Biochemist: Which surface does this nanobody cover on the DUF3081 domain-containing protein from Shewanella colwelliana?

The target is: METQIKFTKALLAYSRVTHCGEKTARGYQFNDVEVWADFDGYTCYMQSGGVTLTLLFHGKFLLEYDSRDKLKRFIRQLDKLAH

The starting nanobody is: QVQLVESGGGSVQAGGSLRLSCAASGNTFNIVVMGWFRQAPGKEREGVAALFELLGSTYYADSVKGRFTVSLDNAKNTVYLQMNSLKPEDTALYYCAANDGGTIYGLDERRTYNYWGQGTQVTVSA

This is the structural model for those sequences.
């Protein structure tokens, strides 16, 4: 089971981008982080620097990335946004 | 290329302890998740424990929570599984696994892991 702190941090960051960001064609963007949702509102996405986080039901997620350095930068962006 | 080598398996009486080690070698710079799976005869390979250090996240199967601890020595690129209070049902071939890119579906999901060791046998007698 994924830790609740990690999922909660992602939701806070998502909320920050929707509150502070500018509207895009599919969602909102704040700095280099874009967030959007499926039109049914159940699946949420966050993308930055070639990394995509998909937030699913019941605290589950997917992470797509191609290198540790890109993932590390993405995690730092989430940390900043969740403060 | 990443190679994973498990060690520390063996036979122990119920209630005993063992510590498994998995050393990663090769191009290990991009490893992000390391974990342990096990397979008993006639059963599917199942996730036991895993560590996603960048997020400080751990996974433990419900059947091992409180008894097993996964940890990482970054300097040695080695993940450990401390197994305490062992039960006969813990008898299995234990595999080390690692992810260094692509998709993380879940720490307990086999398809998350790109690299696998050959396994080390743990046998727990009553």
């Amino acid at each position: 089971m994924e830790t609740q702190i990690k999922f909660t941090k992602a939701l806070l960051a998502y909320s920050r981008v929707t509150h502070c960001g500018e509207k895009t064609a599919r969602g909102y963007q704040f700095n280099d982080v874009e967030v959007w949702a499926d039109f049914d509102g159940y699946t949420c996405y966050m993308q930055s620097g070639g990394v995509t986080l998909t937030l699913l039901f019941h605290g589950k997620f997917l992470l797509e990335y191609d290198s540790r350095d890109k993932l590390k930068r993405f995690i730092r962006q989430l940390d900043k946004l969740a403060h | 290329q990443v190679q994973l080598v498990e060690s520390g398996g063996g036979s122990v009486q119920a209630g005993g302890s063992l510590r498994l080690s998995c050393a990663a070698s090769g191009n290990t710079f991009n490893i992000v998740v390391m974990g342990w799976f096990r397979q008993a005869p006639g059963k599917e390979r199942e996730g036991v424990a895993a560590l996603f250090e960048l997020l400080g996240s751990t996974y433990y199967a419900d059947s091992v929570k409180g008894r097993f601890t996964v940890s990482l020595d970054n300097a040695k690129n080695t993940v450990y599984l401390q197994m305490n209070s062992l039960k006969p049902e813990d008898t299995a071939l234990y595999y080390c696994a690692a992810n260094d890119g692509g998709t993380i579906y879940g720490l307990d999901e086999r398809r998350t892991y790109n690299y696998w060791g050959q396994g080390t046998q743990v046998t727990v007698s009553a």

Structural biologist: It covers a strand, F61 to Y65, the loop after it, and a helix bearing R68, L71, K72 and I75. Numbering is sequential along each chain, without an antibody scheme. Every structure and outcome here is computed rather than measured.

Biochemist: Take F29Y in CDR1, where the phenylalanine rests against target D69.

Structural biologist: It is expected to help, and this variant becomes the incumbent. The ring now touches target R68 too, and a hydrogen bond forms with D69, probably through the added hydroxyl.

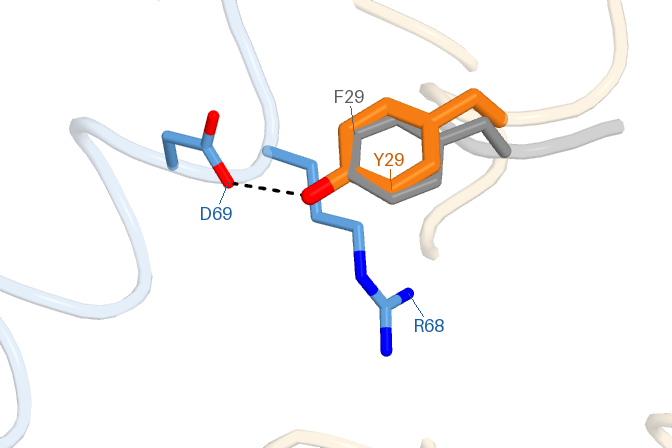
F29Y beside target R68 and D69, with the old side chain gray, the new one orange and target residues blue. Here and below, any dashes link polar atoms that lie close in one sampled model; the text counts only contacts that most of the models share.

Biochemist: In CDR3, N99 hydrogen-bonds to target Y65. What about N99M?

Structural biologist: The calculation disfavors it. Methionine lies against Y65 but loses the bond, and a new one from binder S57 to target K6 apparently cannot compensate.

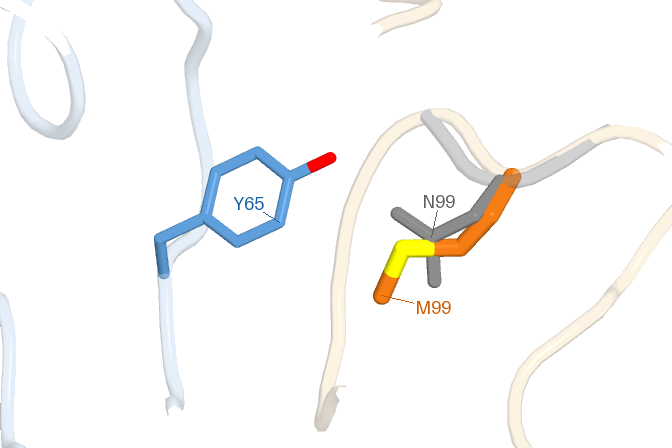
N99M with target Y65.

Biochemist: L54 in CDR2 sits against target R68, L71, K72 and I75. How does L54F fare?

Structural biologist: It is inferior by the score. The ring touches the same four residues, but binder I31 loses a backbone hydrogen bond to target R68. Perhaps the extra bulk displaces CDR1.

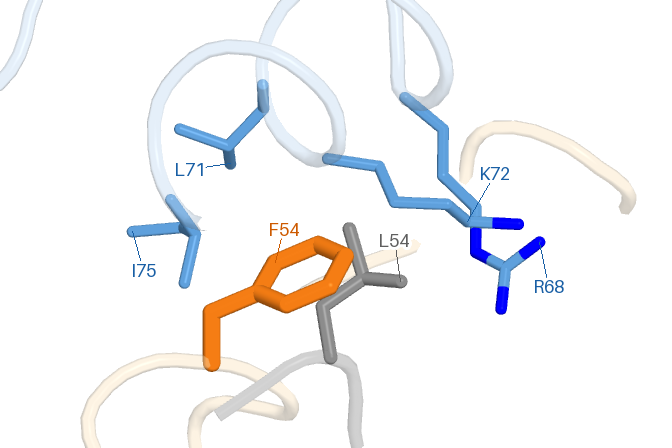
L54F with target R68, L71, K72 and I75.

Biochemist: And S57E, at a CDR2 serine with no consistent target contact?

Structural biologist: It is predicted to be tolerated, without gain, so the incumbent stays. Glutamate only grazes target I5 and K6, forming no steady salt bridge.

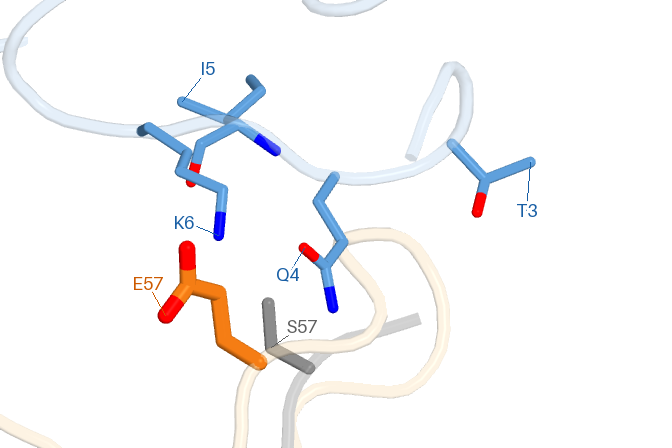
S57E near target T3, Q4, I5 and K6.

Biochemist: T103 in CDR3 leans on target L62 and E64. What does T103S do?

Structural biologist: That is expected to hurt. Serine merely brushes the strand, suggesting that threonine's methyl group supplies useful packing.

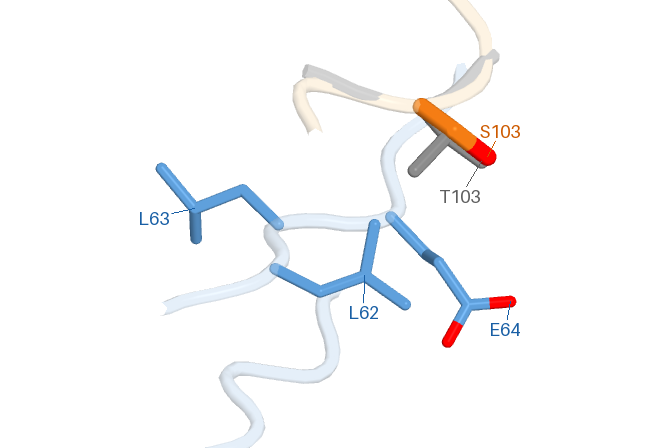
T103S with target L62, L63 and E64.

Biochemist: G102 in CDR3 pairs backbone to backbone with target Y65. What about G102H?

Structural biologist: It is predicted to be damaging. Histidine keeps the pairing, touches Y65 and bonds to the target's D66 backbone. However, binder Y29, N30 and V32 each lose a contact, so accommodating a side chain may disturb CDR1.

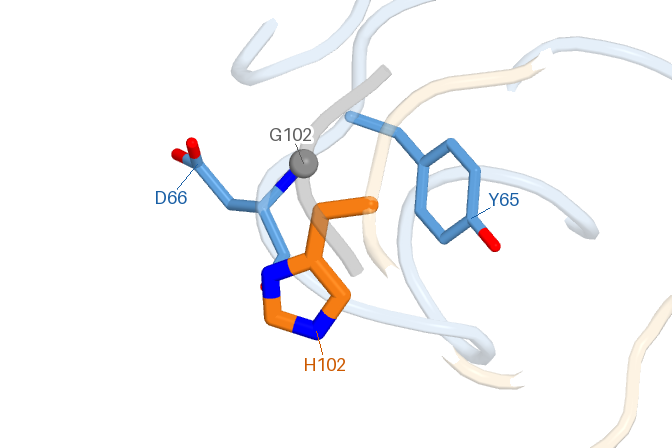
G102H with target Y65 and D66.

Biochemist: What if N99, with its hydrogen bond to target Y65, is changed by N99L?

Structural biologist: This is predicted to stabilize the complex, and it is carried forward. Leucine packs against Y65 and bonds to it through its own backbone, while binder N30 gains contacts with target Y65 and S67. Methionine is also nonpolar, so leucine's shape probably makes the difference.

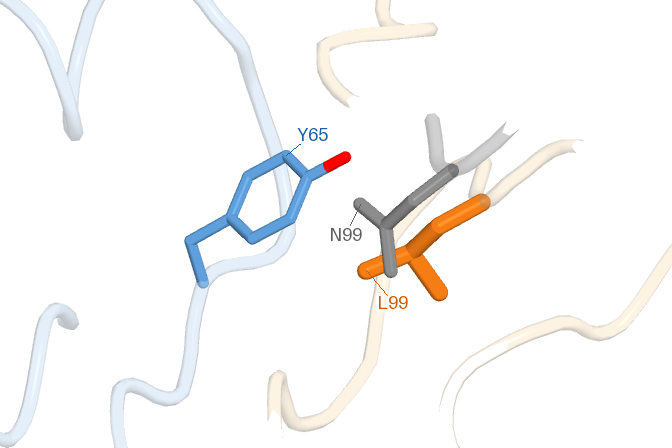
N99L with target Y65.

Biochemist: L55 in CDR2 now touches target Q4, I5 and I75. How about L55V?

Structural biologist: The calculation strongly disfavors it and finds no reliable binding mode. Valine may be too short to bridge the target's N-terminal segment and helix, though there are no contacts to confirm that.

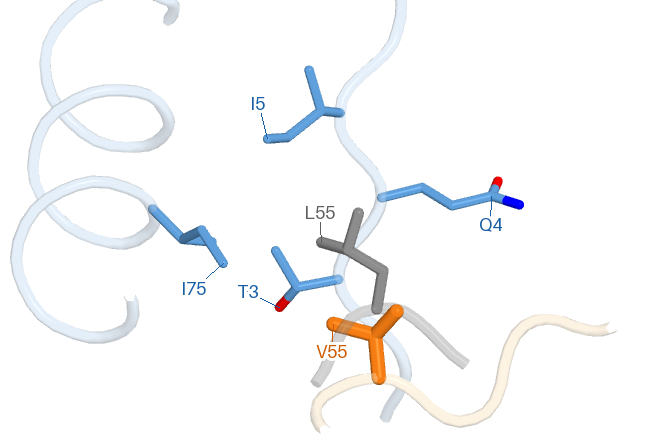
L55V laid onto the earlier design's pose, with target T3, Q4, I5 and I75.

Biochemist: Consider L99I, replacing the leucine that packs against and bonds to target Y65.

Structural biologist: It is far inferior by the score. The binder shifts, isoleucine holds no steady contact, and binder N30 loses its grip on target Y65, S67 and R68. Branching next to the backbone likely spoils leucine's fit.

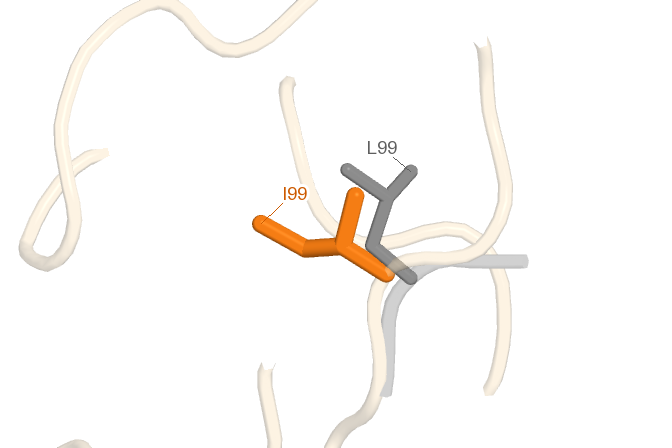
L99I, with the old binder laid onto the new pose and no target residue close enough to draw.

Biochemist: In the incumbent, L54 contacts target R68, L71 and K72. What does L54Y give?

Structural biologist: It is expected to hurt badly, and the binder cannot be placed with confidence. Together with phenylalanine, this suggests that rings fit poorly against this part of the helix.

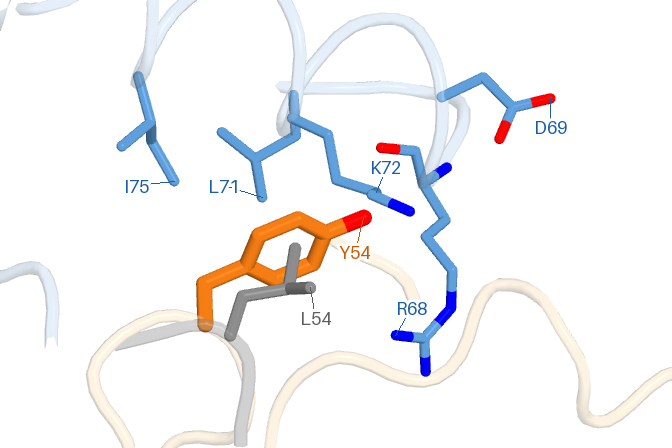
L54Y laid onto the earlier design's pose, with target R68, D69, L71, K72 and I75.

Biochemist: And G102V, at the glycine paired with target Y65?

Structural biologist: It is predicted to destabilize the complex severely, leaving no trustworthy arrangement. Since histidine also falls short, the site may need glycine's small size or backbone freedom.

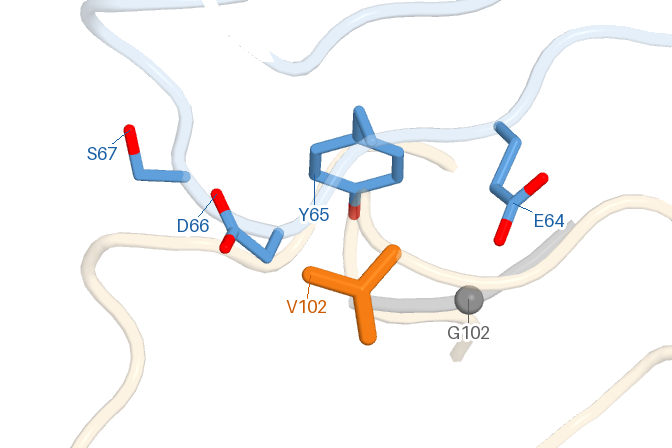
G102V laid onto the earlier design's pose, with target E64, Y65, D66 and S67.

Biochemist: I104 in CDR3 both packs against target L63 and pairs with its backbone. What about I104V?

Structural biologist: The score is essentially unchanged, and isoleucine stays. Valine keeps the backbone bond but loses the packing, which therefore seems to contribute little.

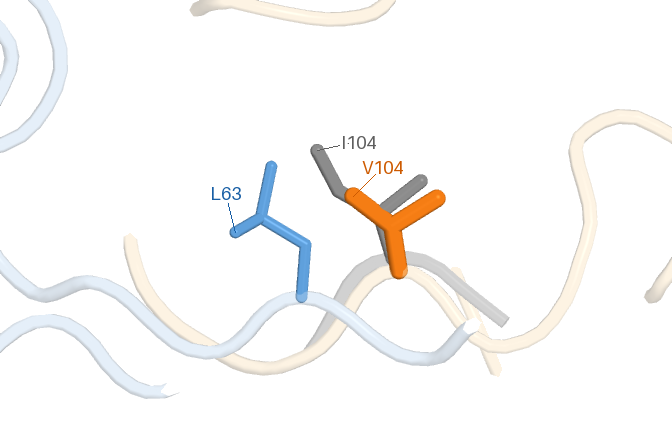
I104V with target L63.

Biochemist: F52 in CDR2 rests on target L63 and L71. How does F52Y do?

Structural biologist: It is predicted to be highly damaging. Tyrosine makes no lasting contact, and binder N30 and L99 lose their backbone bonds to target Y65. A hydroxyl is probably unwelcome among these leucines.

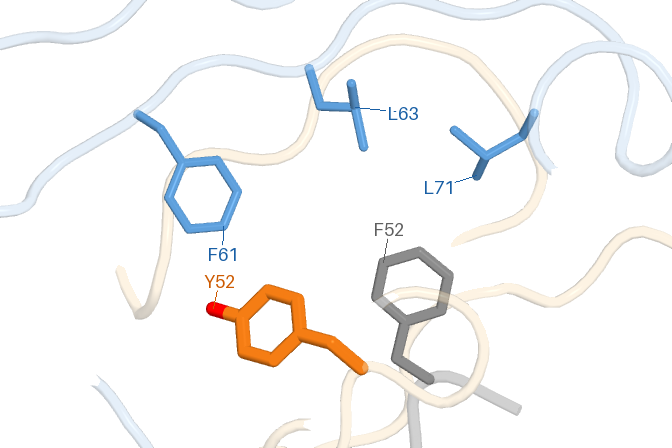
F52Y with target F61, L63 and L71.

Biochemist: What about L54N, at the leucine against target R68, L71 and K72?

Structural biologist: It is heavily disfavored by the calculation, with no credible docking. Asparagine is near leucine's size but polar, so the site seems to need nonpolar character as well as shape.

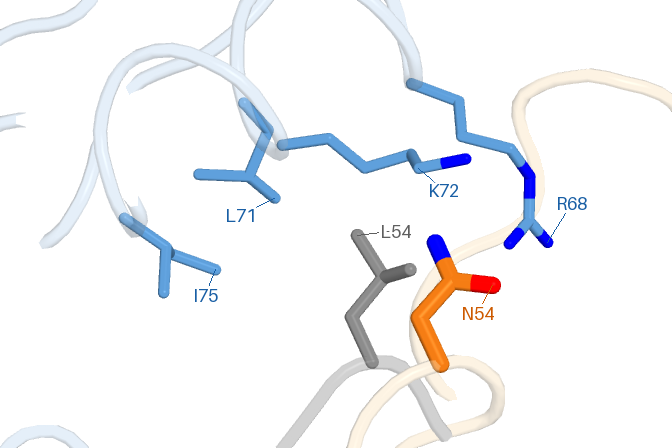
L54N laid onto the earlier design's pose, with target R68, L71, K72 and I75.

Biochemist: N30 in CDR1 bonds to target Y65 and the R68 backbone, and touches S67. What does N30Q do?

Structural biologist: Expect it to hurt greatly. Only its R68 bond survives, and binder I31, L99 and G101 lose backbone bonds too. One extra methylene may throw this network out of alignment.

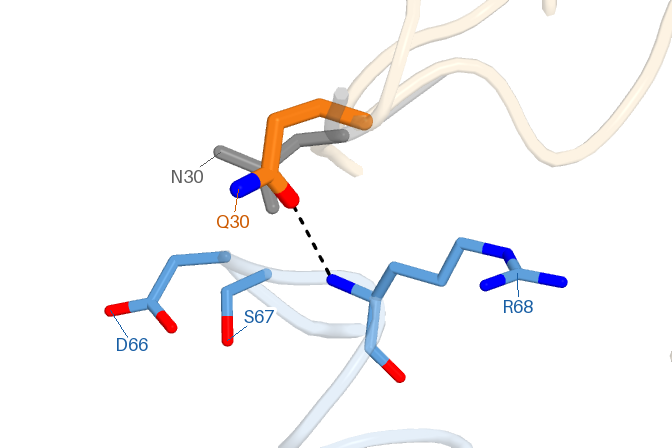
N30Q with target D66, S67 and R68.

Biochemist: Y29 packs against and hydrogen-bonds with target R68 and D69. And Y29Q?

Structural biologist: By the score it is much inferior. Glutamine just skims R68, so a polar group without the ring appears insufficient.

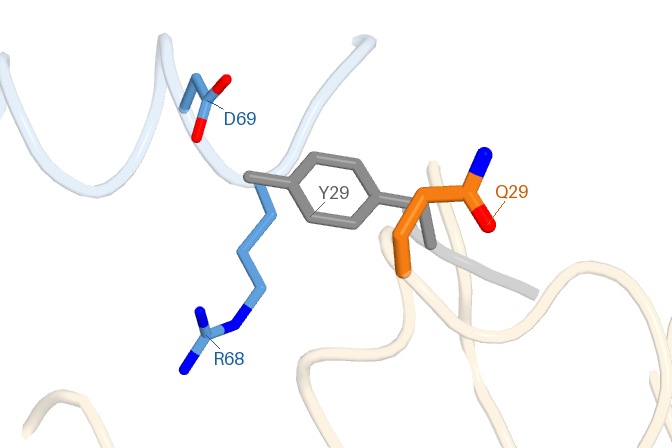
Y29Q with target R68 and D69.

Biochemist: What about I104F, at the isoleucine packed and backbone-paired with target L63?

Structural biologist: It is predicted to be advantageous and becomes the incumbent. Phenylalanine keeps both L63 interactions and reaches target F61, as binder L55 now does too. That larger hydrophobic cluster probably outweighs the losses, including a salt bridge from binder E53 to target R68.

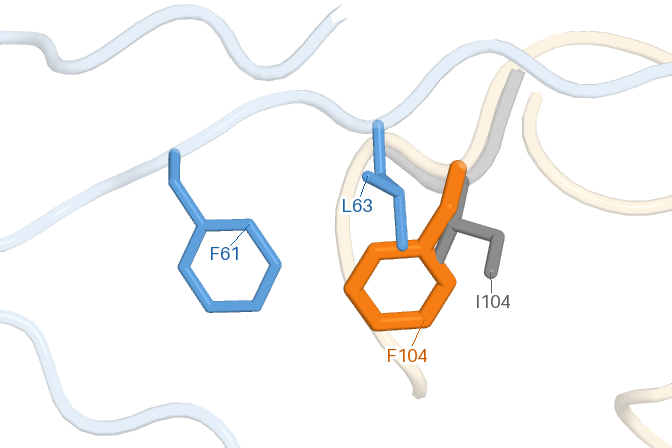
I104F with target F61 and L63.

Biochemist: Which design is best overall?

Structural biologist: F29Y+N99L+I104F, which is far superior to the start by the score and has a confidently predicted interface.

Its sequence is: QVQLVESGGGSVQAGGSLRLSCAASGNTYNIVVMGWFRQAPGKEREGVAALFELLGSTYYADSVKGRFTVSLDNAKNTVYLQMNSLKPEDTALYYCAALDGGTFYGLDERRTYNYWGQGTQVTVSA

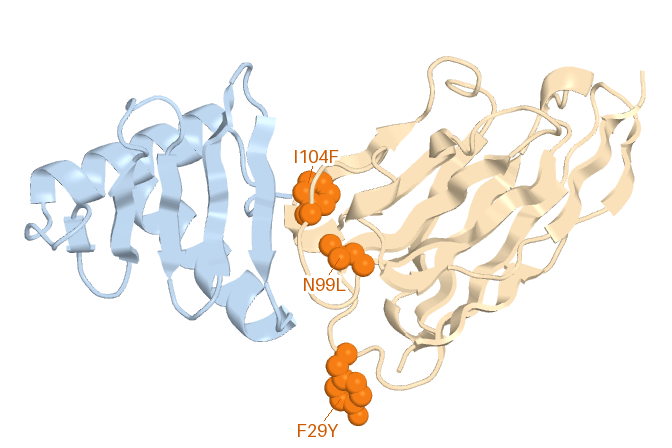
The final complex, with the target pale blue, the binder pale orange and side chains differing from the start as orange spheres.

Biochemist: So what does this target want from a binder?

Structural biologist: The predictions favor backbone pairing with its strand at L63 and Y65, surrounded by well-fitted nonpolar side chains. On the binder, that means glycine at 102, threonine at 103, leucine at 99 against target Y65, and phenylalanine at 104 reaching target F61. CDR2 does best with F52, L54 and L55 over the target's hydrophobic patch of L63, L71 and I75. In CDR1, tyrosine at 29 and the short amide of N30 suit the region around target R68.

The predictions argue against polar groups at binder 52 or 54, rings at 54, shortening 55, lengthening 30, bulk at 102, and methionine or isoleucine at 99. Even a conservative mutation can be costly, often alongside lost hydrogen bonds in a neighboring loop.